# Design review: a nanobody against a type II toxin-antitoxin system RelE/ParE family toxin

Target sequence: MSWAWEYAFGAEEAARTAPTAFLTEVERKAAELVRAAEAQYLQGRSHVGGDPKGGDITVPGGMFTYRIVVRAERVYVVQITHLGF

Starting nanobody, numbered sequentially: EVQLVESGGGLVQPGGSLRLSCAASGFTFDYILDSWVRQAPGKGLEWVAVILRRSGQTDYVDSVKGRFTISRDNAKKSLYLQMNSLRAEDTAVYYCARVPKGNTYVSGGSFVRGQGTLVTVSS

Here is the predicted structure of the unmutated complex.
Amino acid sequence: MSWAWEYAFGAEEAARTAPTAFLTEVERKAAELVRAAEAQYLQGRSHVGGDPKGGDITVPGGMFTYRIVVRAERVYVVQITHLGF
Amino acid sequence: EVQLVESGGGLVQPGGSLRLSCAASGFTFDYILDSWVRQAPGKGLEWVAVILRRSGQTDYVDSVKGRFTISRDNAKKSLYLQMNSLRAEDTAVYYCARVPKGNTYVSGGSFVRGQGTLVTVSS
């Protein structure tokens, strides 16, 4: 199975209730992170010595937190936060 | 019991500049970002700028990109908004705000903010 992203660790529940426009932006950025991770690791670059990094990233309307797990070939979206006014 | 206090608002001509400050004191809770939010007369709240606590990454609403800069000084426990090339549409009460960690929605009651500082951009 190739690189992909998915909601994890409770973010699935938040994604079921968040506004569609915000989710579209989260999912667009998550797909970009997948493409970047795939390019980095499929070209034979090795990250010996540690767990993959995660981070926080902004999108229009809010932010999300993610983790990259190279062994699983996954970007997990683990928290989303919508600035919904 | 955290207290956020905004300052630096005032009357300025179009094209002018202002720097807003936000001082935080009291109880610290685990939070994920600082933000500037504004409310124009007769309008709802609008997020203006955010800075992520851990990474320091920033983002802005499109209408202020290239004109406003959010920054943070952790030693002084202060948040700033540098506003340049101000326009009449920027007239609003500006609030600094924090979003608690784990909060998946922000509504009027779900974030911590101060009392606000008024910015008026007028000829």

All structures and binding effects described here are computed predictions, not measurements.

## 1. Tyr105 to His

The predicted binding outlook for Tyr105 to His, in the binder's CDR3, is neutral. Tyrosine rests against target Ala18 and His82, whereas the smaller histidine only grazes Ala18 and Pro19. Binder Gln57 gains packing against target Thr58. The tyrosine's contacts seem dispensable, but the starting design stays.

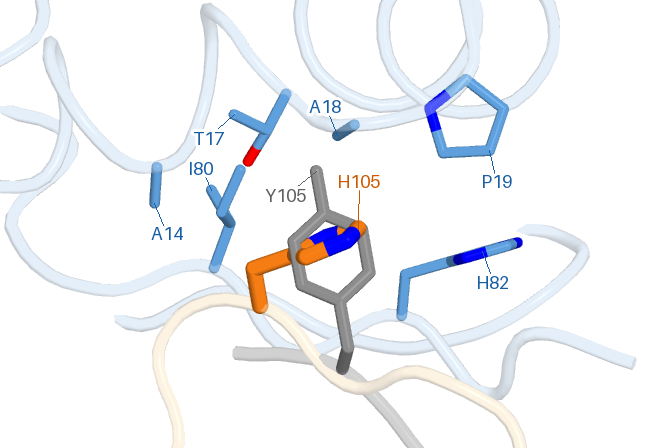
Tyr105 to His, with the old side chain gray, the new one orange and target residues, including Ala18, Pro19 and His82, blue. Here and below, any dashes link polar atoms that lie close in one sampled model; only those that persist from model to model count as bonds in the text.

## 2. Gly102 to Ser and Thr104 to Leu

Binding-wise, the CDR3 variant with Gly102 to Ser and Thr104 to Leu is predicted to be essentially unchanged. Serine loses glycine's faint contact with target Gln79. Leucine trades threonine's packing against target Ala14 for glancing contacts with Gly10, Ala14, Gln79 and Ile80, suggesting that its extra bulk finds no pocket. Neither swap is kept.

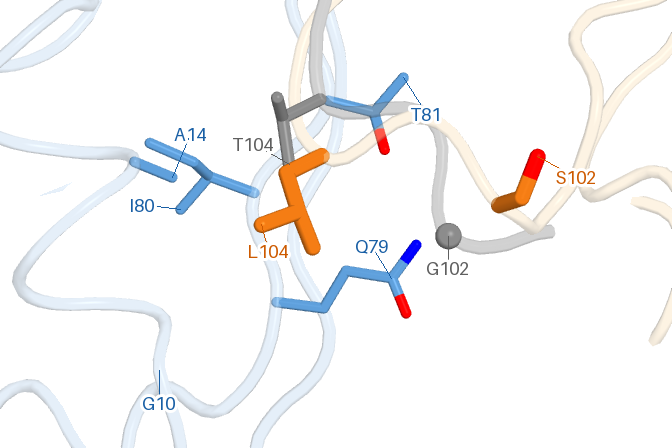
Gly102 to Ser and Thr104 to Leu, with target Gly10, Ala14, Gln79 and Ile80.

## 3. Thr104 to Lys

Think of Thr104 to Lys as a neutral swap for predicted binding. Threonine lies against target Ala14, but the long, charged lysine cannot be placed reliably, so contacts do not explain the result. Threonine stays.

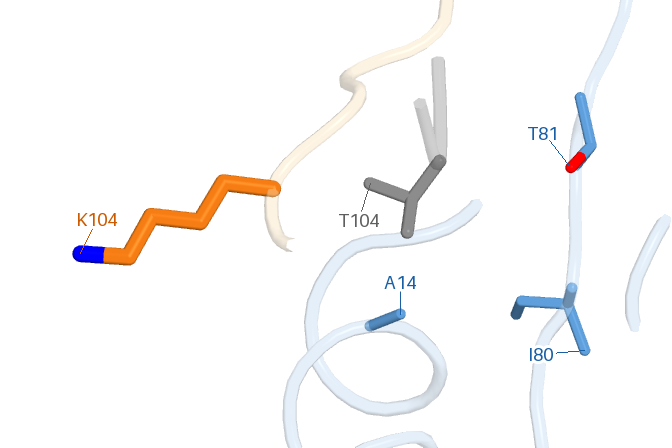
Thr104 to Lys, overlaid on the earlier pose beside target Ala14, Ile80 and Thr81.

## 4. Phe111 to Tyr

For Phe111 to Tyr in CDR3, the computed binding outlook is neutral. Both rings meet target Phe85, and binder Val50 gains contact with target Leu83. The added hydroxyl appears tolerated with the aromatic packing intact, but the swap is not carried forward.

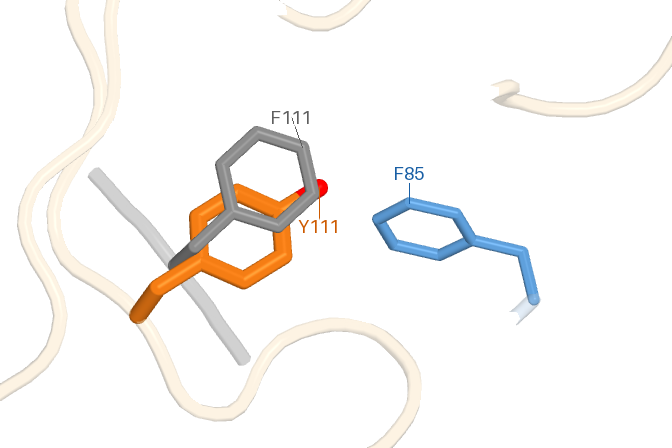
Phe111 to Tyr beside target Phe85.

## 5. Lys101 to Asn

Binding-wise, the Lys101 to Asn variant is predicted to be improved. This CDR3 lysine only brushes target Gln79, while asparagine hydrogen-bonds to it. Binder Gly102 gains a backbone hydrogen bond to target Thr81, and binder Asn103 settles against target Ala14 and Gln79, although binder Ile32 loses its packing against Thr81. The short amide may let the loop sit closer to the target strand. This becomes the best design so far.

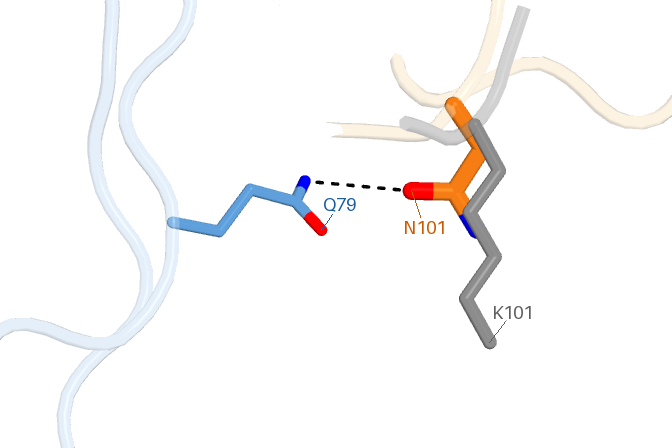
Lys101 to Asn beside target Gln79.

## 6. Leu52 to Gln and Val106 to Leu

Think of Leu52 to Gln in CDR2, with Val106 to Leu in CDR3, as a downgrade to predicted binding. Leu52 nestles against target Asp56, Ile57, Thr58 and Met63. Val106 touches target Leu83 and pairs its backbone with those of His82 and Gly84. Neither replacement has a dependable modelled position. A polar amide may suit the leucine's site poorly, but either swap could be responsible, and both are dropped.

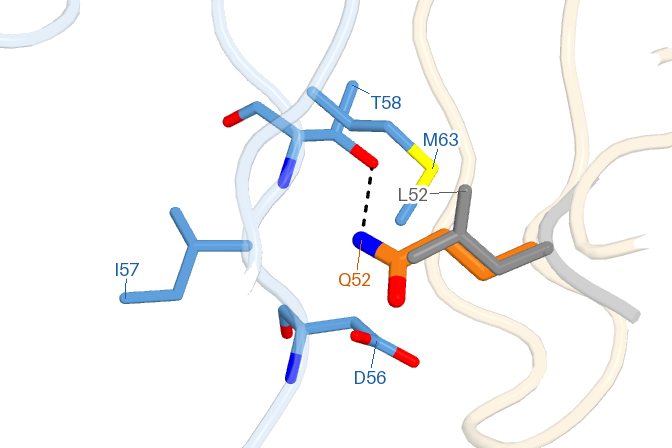
Leu52 to Gln among target Asp56, Ile57, Thr58 and Met63.

## 7. Asp59 to Thr

Asp59 to Thr, in CDR2, has a neutral predicted binding outlook. Aspartate leans on target Thr58, which threonine hardly reaches, and the backbone hydrogen bond from binder Gly102 moves from target Thr81 to Gln79. The negative charge seems inessential, though Asp59 stays.

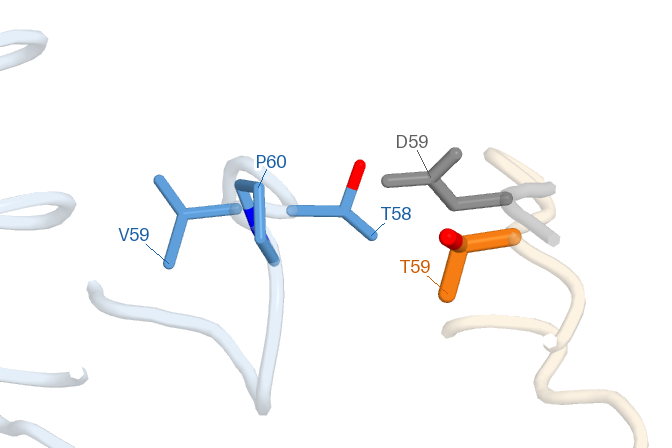
Asp59 to Thr near target Thr58, Val59 and Pro60.

## 8. Asn103 to Ser and Thr104 to Ser

Binding-wise, Asn103 to Ser with Thr104 to Ser is expected to change little. Binder position 103 gives up packing against target Ala14 and Gln79 and a hydrogen bond to Ile80, and takes over from binder Gly102 in bonding to target Thr81. Position 104 keeps its backbone pairing with target His82 but loses that with Ile80. Binder Ile32 regains target Thr81, while binder Tyr105 leaves target Pro19. These shifts may roughly cancel, and neither serine is kept.

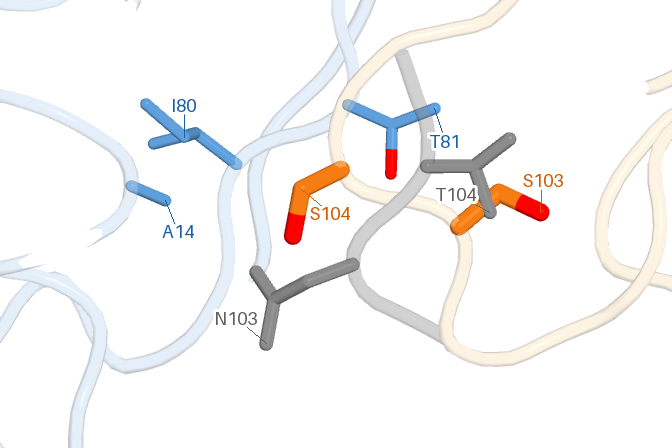
Asn103 to Ser and Thr104 to Ser near target Ala14, Ile80 and Thr81, with the old binder overlaid on the new pose.

## 9. Thr104 to Ala and Phe111 to Arg

Think of Thr104 to Ala with Phe111 to Arg as a predicted downgrade to binding. Thr104 pairs with the backbone of target Ile80 and His82, and Phe111 meets target Phe85. Where their replacements sit is uncertain. Since position 104 tolerates other side chains, exchanging an aromatic ring for a charge is the likelier cause, though it is not tested alone. Both swaps are set aside.

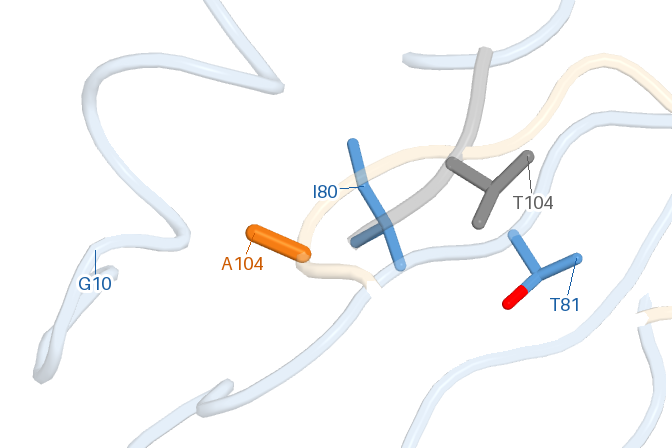
Thr104 to Ala, overlaid on the earlier pose near target Gly10, Ile80 and Thr81.

## 10. Asn103 to Val and Tyr105 to Phe

For Asn103 to Val with Tyr105 to Phe, the predicted binding outlook is positive. Valine replaces asparagine's contacts at target Ala14, Gln79 and Ile80 with a backbone hydrogen bond to Thr81. Phenylalanine keeps target His82 but loses Pro19, and binder Ile32 returns to target Thr81. Binder Asn101, Gly102 and Thr104 lose their hydrogen bonds to target Gln79, Thr81 and Ile80, respectively.

The contacts do not readily explain the gain. Valine's branched side chain may favor an extended backbone, but neither swap can be credited alone. Both enter the best design so far.

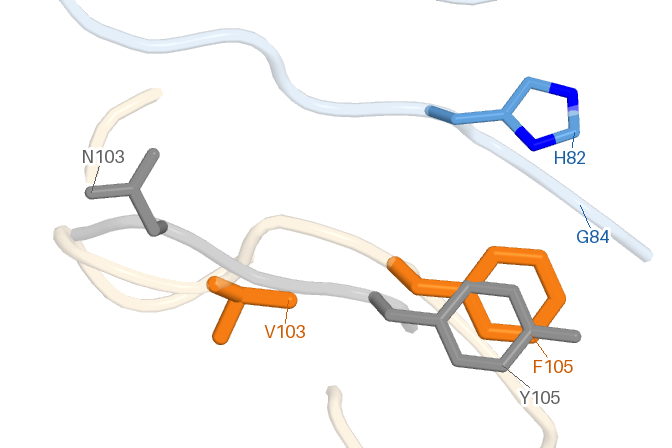
Asn103 to Val and Tyr105 to Phe with target His82 and Gly84, the old binder overlaid on the new pose.

## 11. Gly102 to Asn

Binding-wise, the Gly102 to Asn variant is predicted to be impaired. Both residues only skim target Gln79, so contacts offer no explanation. Serine is tolerated here in design 2, so the cost may be specific to asparagine or to the altered CDR3. Glycine stays.

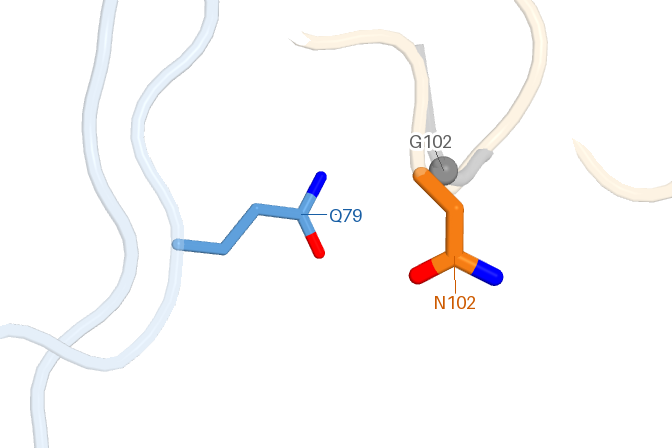
Gly102 to Asn beside target Gln79.

## 12. Gly108 to Glu

Think of Gly108 to Glu, in CDR3, as an upgrade to predicted binding. Neither residue holds a lasting contact with the target. In the binder's CDR2, however, Arg54 and Ser55 now press against target Asp56, with Ser55 hydrogen-bonding to its backbone, while Gln57 loses packing against target Thr58. The benefit is probably indirect, and Glu108 is carried forward.

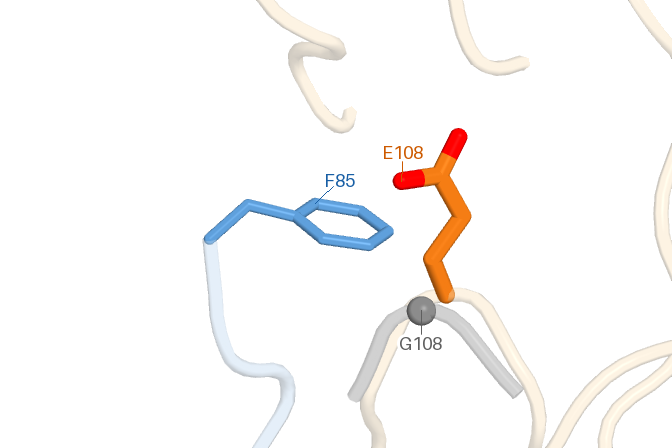
Gly108 to Glu, shown with target Phe85.

## 13. Leu52 to Tyr and Gln57 to Thr

The modelled binding outlook for Leu52 to Tyr with Gln57 to Thr, both in CDR2, is strongly negative. Leu52 fits against target Asp56 through Thr58 and Met63, while Gln57 touches target Ile57 and hydrogen-bonds to the Thr58 backbone. Neither new residue can be located with confidence. Tyrosine may be too bulky, or threonine too short, and both are dropped.

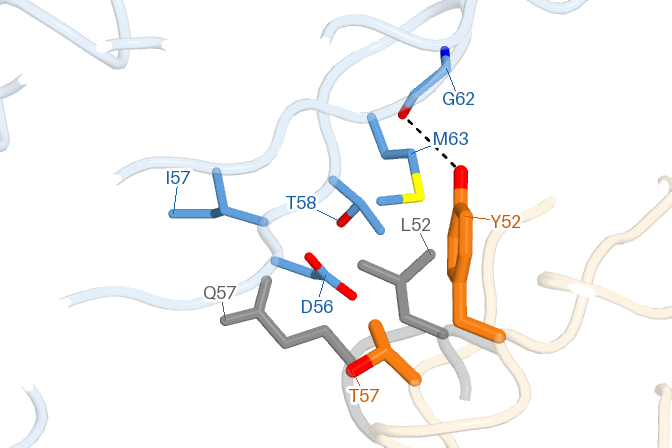
Leu52 to Tyr and Gln57 to Thr beside target Asp56, Ile57, Thr58 and Met63.

## 14. Leu33 to Tyr and Val103 to Thr

Binding-wise, the variant with Leu33 to Tyr in CDR1 and Val103 to Thr in CDR3 is predicted to be severely impaired. Leu33 contacts target Met63, and Val103 makes a backbone hydrogen bond to target Thr81. The placement of both replacements is unresolved. Threonine resembles valine in shape, so crowding by tyrosine is the more plausible cause, though unproven. Neither swap is kept.

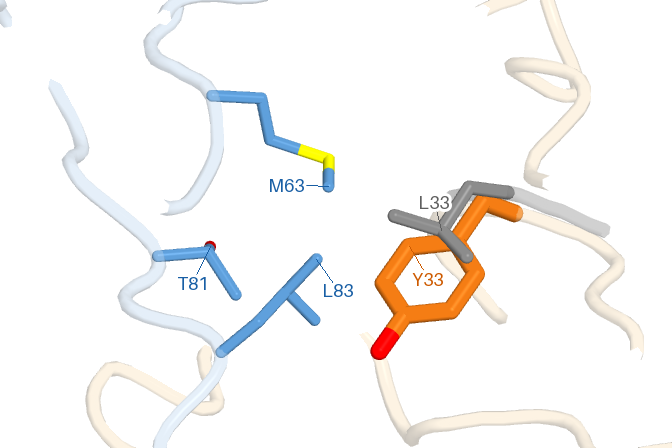
Leu33 to Tyr near target Met63, Thr81 and Leu83.

## 15. Thr104 to Asn and Ser107 to Thr

Think of Thr104 to Asn with Ser107 to Thr, both in CDR3, as an expected upgrade to binding. Asparagine retains the packing against target Ala14 and backbone pairing with His82, and adds a hydrogen bond to the Ile80 backbone. Binder position 107 loses a faint contact with target Phe85, and binder Phe105 shifts from target His82 to Ala14. The new hydrogen bond may explain the gain, but the swaps are not separated. Both join the best design so far.

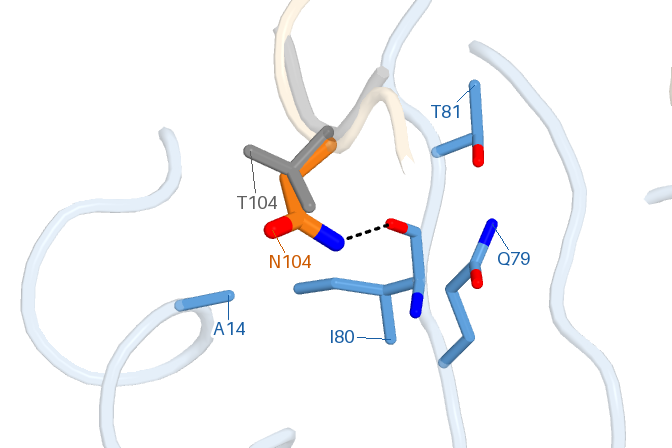
Thr104 to Asn among target Ala14, Gln79, Ile80 and Thr81.

## 16. Arg53 to Trp and Phe111 to Pro

For Arg53 to Trp in CDR2 with Phe111 to Pro in CDR3, the predicted binding outlook is strongly negative. Tryptophan loses arginine's light touch on target Asp56, and proline loses phenylalanine's packing against target Phe85. Binder Trp47 also leaves Phe85 for target Pro60, while binder Arg54 trades its packing and backbone hydrogen bond with Asp56 for a salt bridge. Uncovering Phe85 plausibly drives the loss, though Trp53 may contribute. Both swaps are dropped.

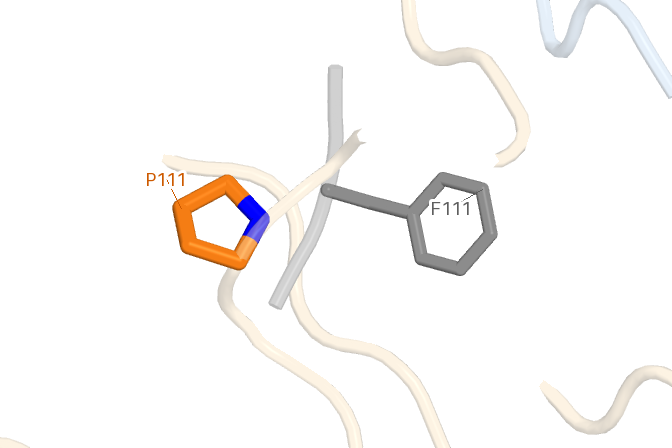
Phe111 to Pro, with the old binder overlaid on the new pose.

## The best design and what the target wants

Design 15 ranks highest, with far better predicted binding than the start and a confidently modelled interface. It carries Asn101, Val103, Asn104, Phe105, Thr107 and Glu108.

Final sequence: EVQLVESGGGLVQPGGSLRLSCAASGFTFDYILDSWVRQAPGKGLEWVAVILRRSGQTDYVDSVKGRFTISRDNAKKSLYLQMNSLRAEDTAVYYCARVPNGVNFVTEGSFVRGQGTLVTVSS

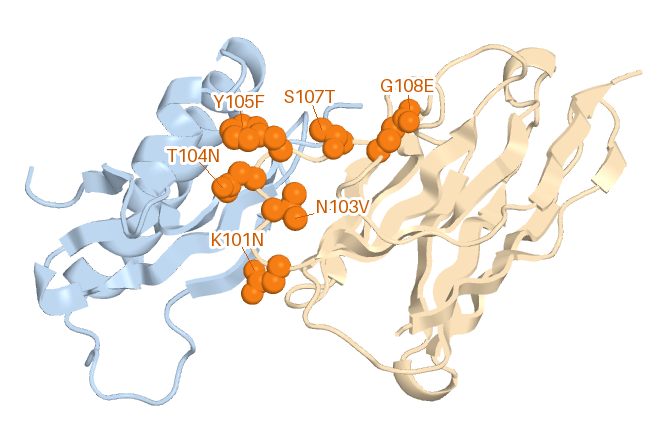
The final complex, with the target pale blue, the binder pale orange and side chains that differ from the start as orange spheres.

The predictions favor a CDR3 that hydrogen-bonds along target Ile80 through His82, using the backbones of binder Val103, Asn104 and Val106 and a short amide side chain at 104. Beside them, the binder's aromatic Phe105 lies against target Ala14, Thr17 and Ala18. Binder Asn101 and Glu108 each help as single swaps, although neither makes a steady contact in the final complex.

They also favor hydrophobic cover for target Leu83 and Phe85, supplied by the binder's framework Val37, Leu45 and Trp47, by Val106, and by Phe or Tyr at 111. Target Met63 appears to suit the medium-sized aliphatic side chains of binder Ile32, Leu33 and Leu52, while polar binder Arg54, Ser55 and Gln57 provide hydrogen bonds to target Asp56 and Thr58.

On the binder, the predictions argue against Asn at 102 and, on the evidence of paired swaps only, against Tyr at 33, Gln or Tyr at 52, and Arg or Pro at 111.